# Side-chain replacements in a minibinder against ketopantoate hydroxymethyltransferase

The target was ketopantoate hydroxymethyltransferase from Paenibacillaceae.

Target sequence: MITTHFLNKVARFADSRVAKIVLNETYEITKFTLKRVENNELILNYMVPFGSVETITLIELKEADDRTLSSNEVYVPVTTDTIMIQTIEVKEG

Starting binder sequence: DYSYIYDAEDARADGPDEVVFFTQTLDLPASLAELEREEELVAAVRELLRRARAGEVRRVPLR

Predicted structure:
């Protein structure tokens, strides 16, 4: 059984590596309105202004050196100024 | 029609008009907790991030 301390350590490590979000391989976000670990979750809040992309179809998490940490296909129409609340839950499984 | 015109106060007062929740899950194998060497843990966590499960995307208008 993995301890909550270790789940938190993994979440903090992930936090240390995530430097930016890239949407649709075109729109880069380096400024987070919130980026922190709570218990076993990494919480990333960032703004997606209207006009940045028409529809988010890909969300990448990247390190500062552009190394891709995660890549996820999504479908999120951007019809207004939007705040993304992206969470990464760390759990045993 | 109207979407291109913002009052300066409205822009400051509005902030974002919609919230989108996007959740991901890192499923750690129990064996990961047995790694005590930092470089092994780093490599394993990067791989887990690459394979993180994407959950539902949920869009919510703000008030």
């Amino acid at each position: 059984m993995i301890t909550t301390h270790f789940l938190n350590k993994v979440a903090r490590f992930a936090d240390s590596r995530v430097a930016k979000i890239v949407l649709n391989e075109t729109y880069e976000i380096t400024k987070f309105t919130l980026k922190r670990v709570e218990n076993n979750e990494l919480i990333l809040n960032y703004m997606v202004p209207f006009g940045s992309v028409e529809t988010i179809t890909l969300i990448e998490l990247k390190e500062a050196d552009d190394r891709t940490l995660s890549s996820n296909e999504v479908y999120v129409p951007v019809t207004t100024d939007t705040i993304m609340i992206q969470t990464i839950e760390v759990k045993e499984g | 029609d109207y979407s291109y015109i913002y009052d300066a106060e409205d822009a400051r007062a509005d902030g974002p008009d919609e919230v989108v929740f996007f959740t991901q899950t890192l499923d750690l194998p129990a064996s990961l907790a047995e790694l005590e060497r930092e470089e092994e843990l780093v490599a394993a966590v990067r791989e887990l991030l690459r394979r993180a499960r994407a959950g539902e995307v949920r869009r919510v208008p703000l008030r």

All structures and effects on binding described here were predicted by computer, and none was measured.

## Trial 1: Ala30 to Gly, Leu49 to Glu

Changing the binder's Ala30 to Gly and Leu49 to Glu made predicted affinity far lower than at the start. Leu49, in the second helix, had rested against target Leu69 and Ile88, while Ala30, in the first, only grazed the target. The variant could not be placed reliably. A charge among hydrophobic side chains was a plausible cause, though glycine may also have loosened its helix.

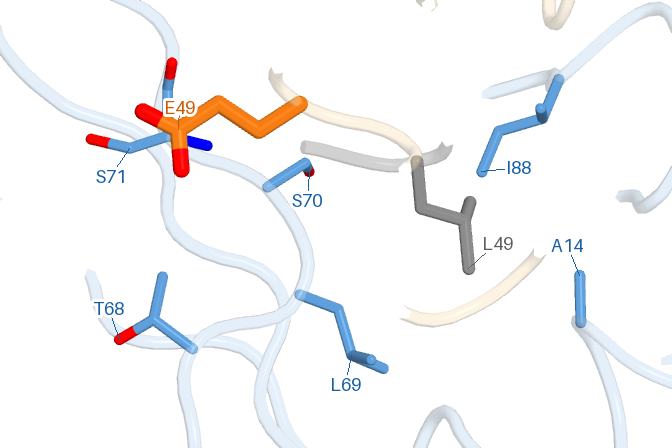
Leu49 to Glu, overlaid on the earlier pose near target Leu69 and Ile88, with the old side chain gray, the new one orange and target residues blue. Here and below, any dashes link polar atoms that lie close in one sampled model; the text goes by what most predictions agree on, which may be fewer bonds.

## Trial 2: Asp7 to Asn, Asp27 to Arg

The binder replacements Asp7 to Asn and Asp27 to Arg left predicted binding essentially unchanged and were not kept. Loop position 7 had no lasting target contact in either form. On the first strand, Arg27 touched target Gly93 as aspartate had, but brought a positive charge near target Lys91, with no evident net cost.

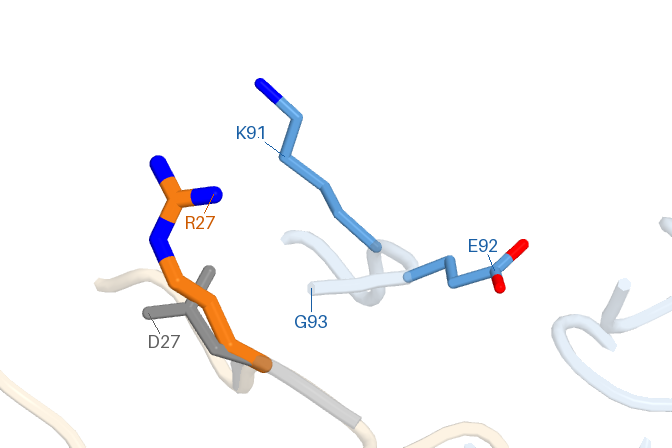
Asp27 to Arg beside target Lys91, Glu92 and Gly93.

## Trial 3: Pro16 to Gln, Glu18 to Asn, Phe22 to Ser

Together, Pro16 to Gln, Glu18 to Asn and Phe22 to Ser were predicted to weaken binding greatly. The binder's loop residue Pro16 had lain against target Met47, Thr82 and Ile83. Binder Glu18 and Phe22 had paired through their backbones with a target strand, and the phenyl ring had met target Ile59, Asn72, Val74 and Gln86. No dependable pose emerged, and the loss could not be assigned to any one replacement.

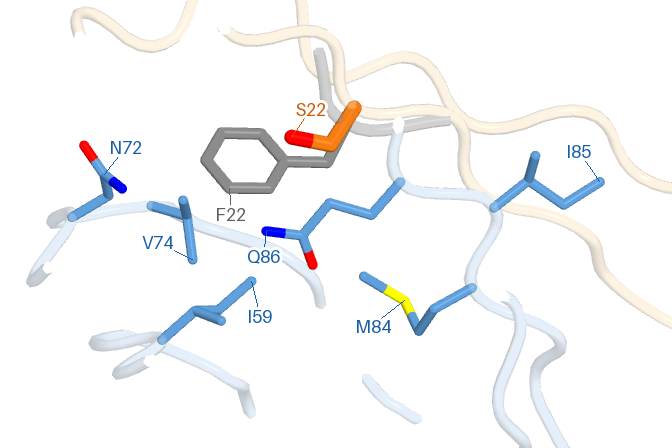
Phe22 to Ser among target Ile59, Asn72, Val74 and Gln86.

## Trial 4: Gln24 to Trp

With Gln24 to Trp, the binder underperformed the starting design in silico. Tryptophan preserved the strand's backbone pairing and lay against target Asn72, Gln86 and Ile88, but glutamine's hydrogen bond to target Gln86 disappeared. Added bulk seemed a poor exchange for a well-matched polar group at this partly polar site.

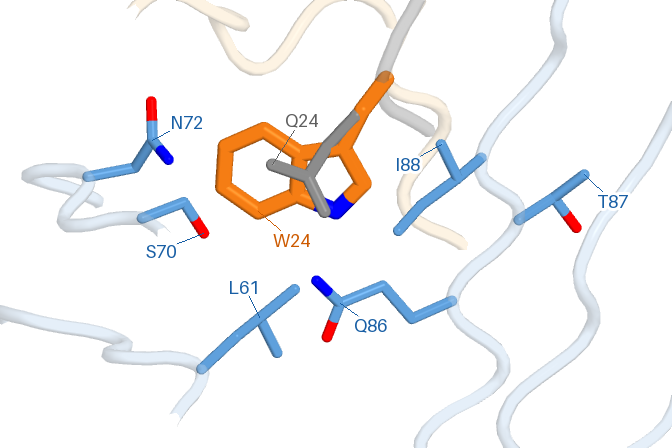
Gln24 to Trp near target Asn72, Gln86 and Ile88.

## Trial 5: Leu32 to Phe, Arg46 to Val, Arg59 to Trp

A predicted loss followed from changing binder Leu32 to Phe, Arg46 to Val and Arg59 to Trp. In the second helix, Arg46 had formed a salt bridge with target Glu63, despite the nearby positive charges of target Arg17 and Arg67. Valine hardly reached this patch. On the second strand, Trp59 touched target Val76 and Pro77 but lacked arginine's hydrogen bond to the Pro77 backbone. Binder position 32 still met target Phe6. The missing polar bonds may have outweighed any new packing.

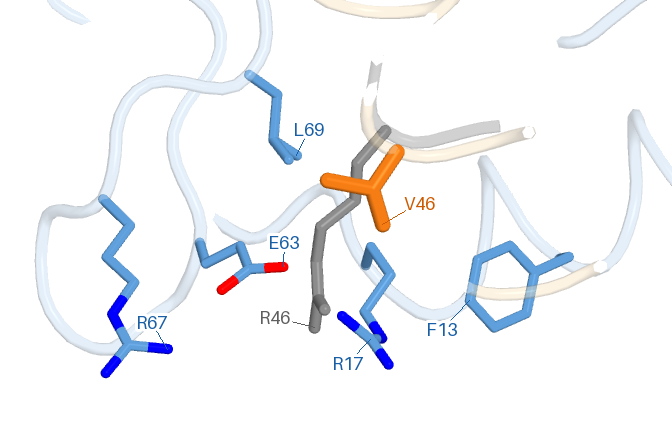
Arg46 to Val facing target Arg17, Glu63 and Arg67.

## Trial 6: Leu28 to His

On its own, binder Leu28 to His was expected to hurt binding badly. Leucine, at the end of the first strand, had nestled among target Ile2, Phe6, Val10 and Val90. With histidine, the binder had no convincing placement, probably because a polar ring suited this oily cluster poorly.

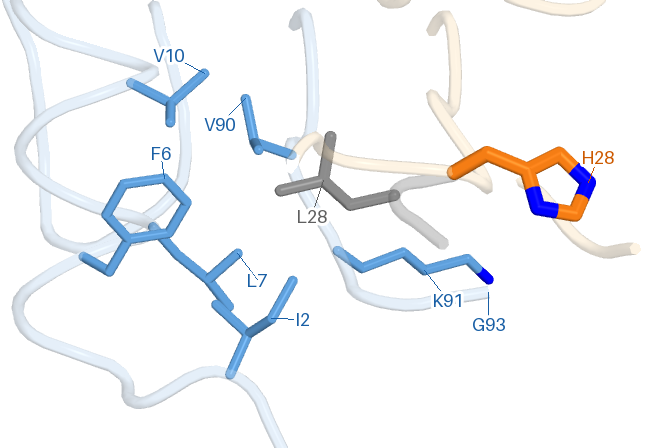
Leu28 to His among target Ile2, Phe6, Val10 and Val90.

## Trial 7: Asp17 to Met

Predicted affinity was higher with binder Asp17 to Met, and this became the best design so far. Aspartate, at the beginning of the first strand, had hydrogen-bonded to target Thr80 and paired with the backbone of target Asp81. Methionine instead leaned on target Ile83. Binder Pro16 traded its earlier packing for a backbone hydrogen bond to target Thr80, and binder Gln24 gained a bond to target Ser70. A flexible hydrophobic chain plausibly suited the isoleucine, although these other shifts may have contributed.

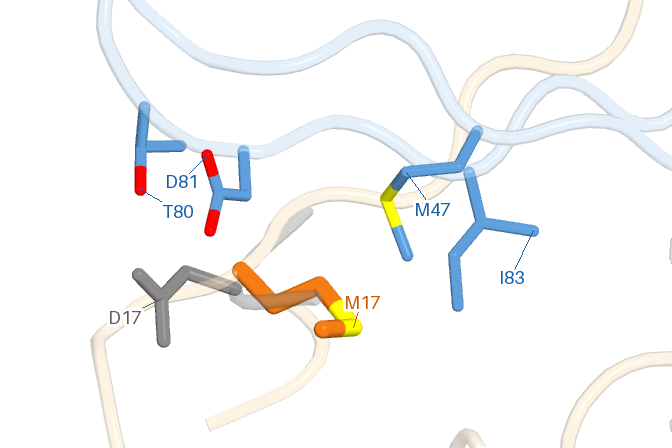
Asp17 to Met near target Thr80, Asp81 and Ile83.

## Trial 8: Phe22 to Ser, Ala30 to Arg, Ala54 to Val

A binder adding Phe22 to Ser, Ala30 to Arg and Ala54 to Val outperformed the Met17 design in silico, and all three were carried forward. Ser22 retained the backbone pairing while giving up the ring's contacts. Val54, in a binder loop, settled against target Asn72 and Val74, both former partners of that ring, and the loop hydrogen-bonded to target Ser71 and Asn72. Binder Arg30 reached target Met1.

The loop may have taken over the ring's role. Serine had also appeared in trial 3, a reminder that a group's outcome need not describe each member.

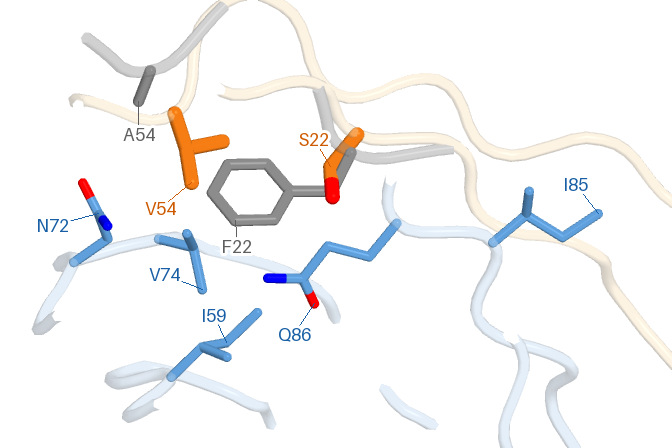
Phe22 to Ser and Ala54 to Val around target Asn72 and Val74.

## Trial 9: Thr23 to His, Val45 to Leu, Arg46 to Asp

Combining Thr23 to His, Val45 to Leu and Arg46 to Asp in the binder produced a large predicted loss. His23 hydrogen-bonded to target Thr87 and Glu89, and Leu45 kept valine's contacts with target Val10 and Phe13. Asp46 formed a salt bridge with target Arg17, but the links to target Glu63 and Arg67 vanished. Repulsion from Glu63 or crowding by the larger leucine could have outweighed the new bonds.

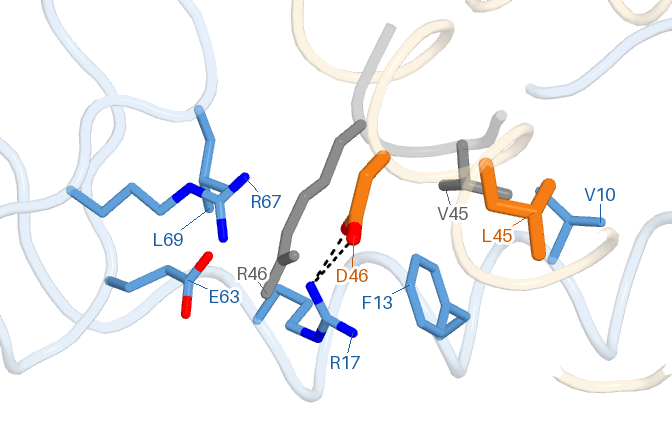
Arg46 to Asp and Val45 to Leu near target Val10, Phe13, Arg17 and Glu63.

## Trial 10: Leu26 to Tyr, Leu49 to Ser

Predicted affinity was much lower after binder Leu26 to Tyr and Leu49 to Ser. From the first strand, Leu26 had covered target Ile88 and Val90, while Leu49 met target Leu69 and Ile88 from the helix. The variant's position was too uncertain to read contacts from. Tyrosine may have been too large for this hydrophobic seam, or serine too small and polar.

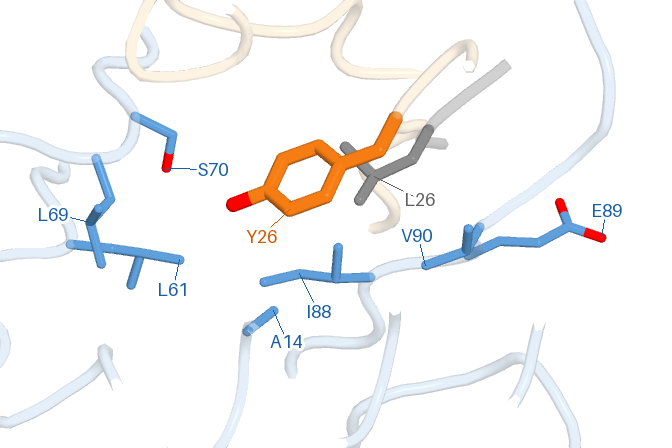
Leu26 to Tyr beside target Leu69, Ile88 and Val90.

## Trial 11: Val20 to Lys, Thr23 to Val

Val20 to Lys and Thr23 to Val, both on the binder's first strand, were predicted to weaken binding. Val20 had fitted against target Val76, Thr82 and Met84. Lysine lost the Met84 contact and bonded to the backbone of target Pro77, which binder Arg59 released. Position 23 stayed in only glancing contact, so the long, charged lysine seemed the likelier cause.

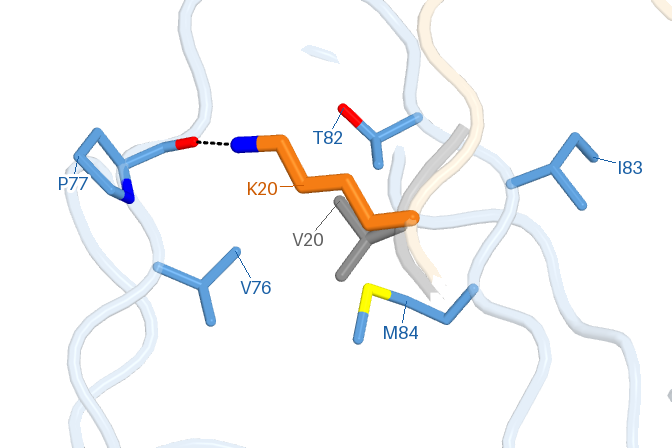
Val20 to Lys near target Val76, Pro77, Thr82 and Met84.

## Trial 12: Thr23 to Arg, Arg46 to Tyr

Changing binder Thr23 to Arg and Arg46 to Tyr gave a predicted gain, and both joined the best design so far. Where threonine had only brushed target Thr87, arginine lay against it and formed salt bridges with target Glu41 and Glu89. Tyr46 fitted among target Phe13, Glu63, Arg67 and Leu69, hydrogen-bonding to target Arg17 and Glu63.

Like valine and aspartate before it, tyrosine removed a positive charge near the target's arginines, but it also offered a broad ring with a polar tip. Both replacements looked complementary, though their contributions were not separated.

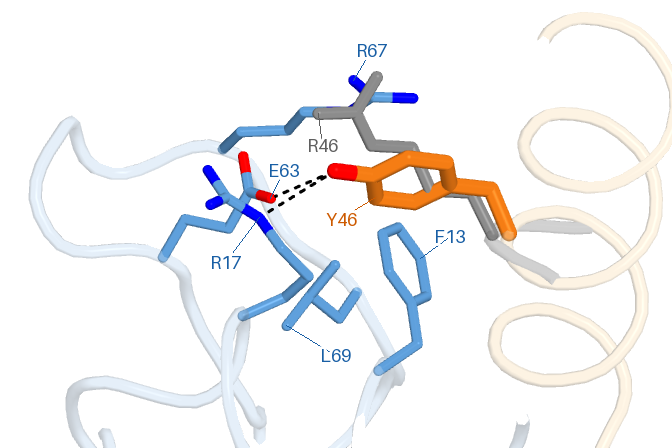
Arg46 to Tyr among target Phe13, Arg17, Glu63, Arg67 and Leu69.

## Trial 13: Phe21 to Pro

The binder with Phe21 to Pro severely underperformed the best design so far in silico. Phenylalanine had covered target Ile85, which proline scarcely reached, and binder Val54 also lost touch with target Val74. Beyond the reduced packing, proline's constrained backbone probably fitted badly in the middle of a strand.

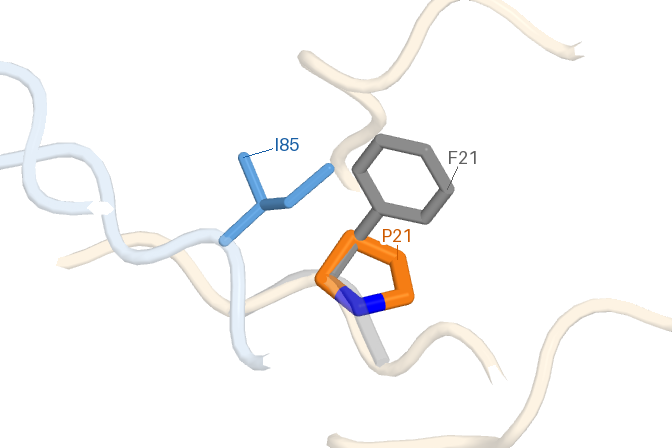
Phe21 to Pro beside target Ile85.

## Trial 14: Pro16 to Ala, Gln24 to Pro

Binder Pro16 to Ala with Gln24 to Pro was expected to hurt greatly. Pro16 had contacted target Thr80. Gln24 had hydrogen-bonded to target Ser70 and Gln86 and paired with the backbone of target Thr87 and Glu89. No reliable complex was obtained. Proline lacks a backbone amide hydrogen, so it likely interrupted the pairing at position 24, although alanine's share remained unknown.

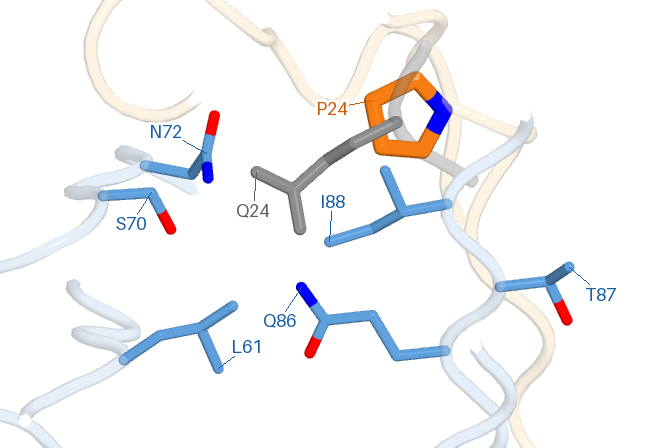
Gln24 to Pro near target Ser70, Gln86 and Thr87.

## Trial 15: Arg12 to Gln, Leu28 to Met, Arg59 to Lys

Arg12 to Gln, Leu28 to Met and Arg59 to Lys left the binder's predicted affinity far lower. Loop position 12 still had no steady partner, Met28 kept leucine's contacts, and Lys59 retained the hydrogen bond to target Pro77 while losing the packing there. These small differences did not explain so large a drop.

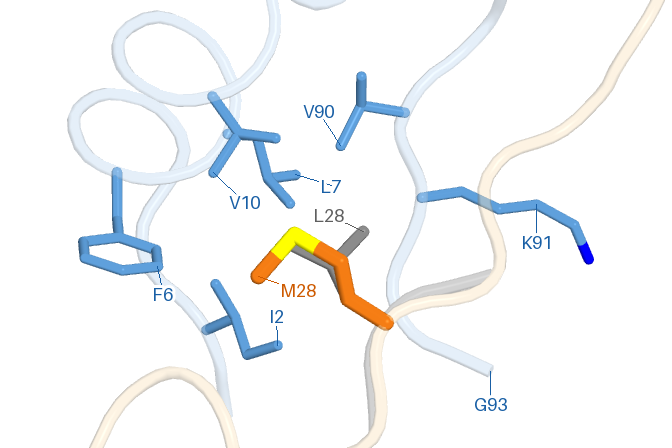
Leu28 to Met among target Ile2, Phe6, Val10 and Val90.

## Trial 16: Phe21 to Pro, Gln24 to Pro

Pairing binder Phe21 to Pro with Gln24 to Pro was predicted to weaken binding sharply. Phe21 had rested on target Ile85, and Gln24 had supplied both side-chain and backbone hydrogen bonds. The variant found no trustworthy pose, consistent with prolines distorting the strand that joined binder to target.

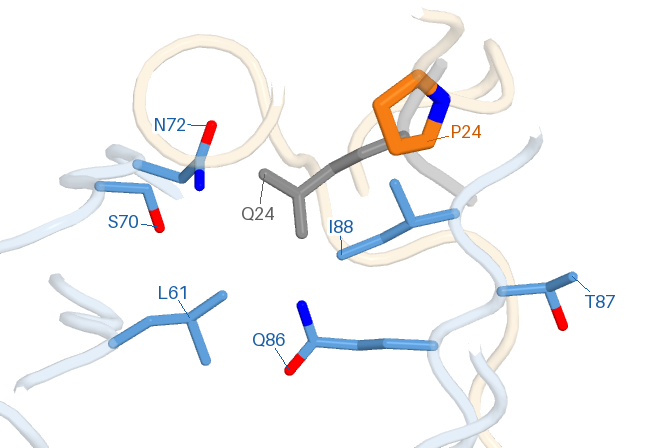
Gln24 to Pro beside target Gln86, Thr87 and Ile88.

## The design carried forward

The overall best design came from trial 12 and far outperformed the starting binder in silico, with a confidently predicted interface. It carried Asp17 to Met, Phe22 to Ser, Thr23 to Arg, Ala30 to Arg, Arg46 to Tyr and Ala54 to Val.

Final binder sequence: DYSYIYDAEDARADGPMEVVFSRQTLDLPRSLAELEREEELVAAVYELLRRARVGEVRRVPLR

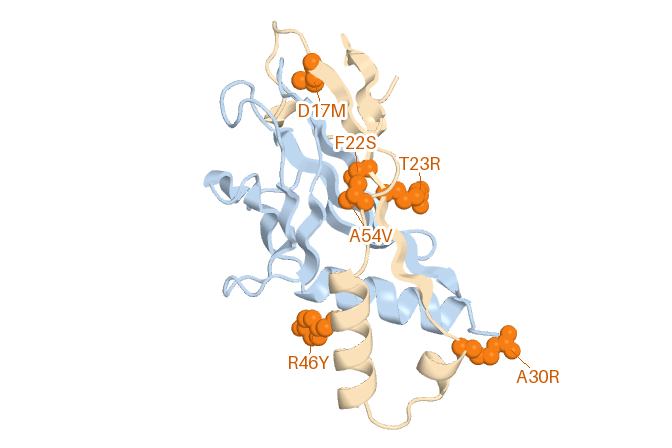
The whole final complex, with the target pale blue, the binder pale orange and side chains that differ from the start shown as orange spheres.

## What this target wanted from a binder

The predictions favored an unbroken binder strand, from Glu18 to Leu28, paired with the target's backbone from Asp81 to Gly93. Hydrophobic side chains at binder positions 20, 21, 26 and 28 met the nonpolar surface alongside it, supported by binder Leu49. Single replacements supported methionine at 17 for target Ile83, glutamine at 24 for target Gln86, and leucine at 28 for the cluster around target Phe6.

Other preferences rested on combined replacements: binder Arg23 toward target Glu41 and Glu89, binder Tyr46 in the mixed patch around target Phe13 and Glu63, and a small binder Ser22 accompanied by Val54 against target Asn72 and Val74.

The predictions disfavored proline within the binder's pairing strand, tryptophan at 24 and histidine at 28. With less certainty about the cause, they also went against binders carrying lysine at 20, tyrosine at 26, methionine at 28, valine or aspartate at 46, or a polar or charged side chain at 49.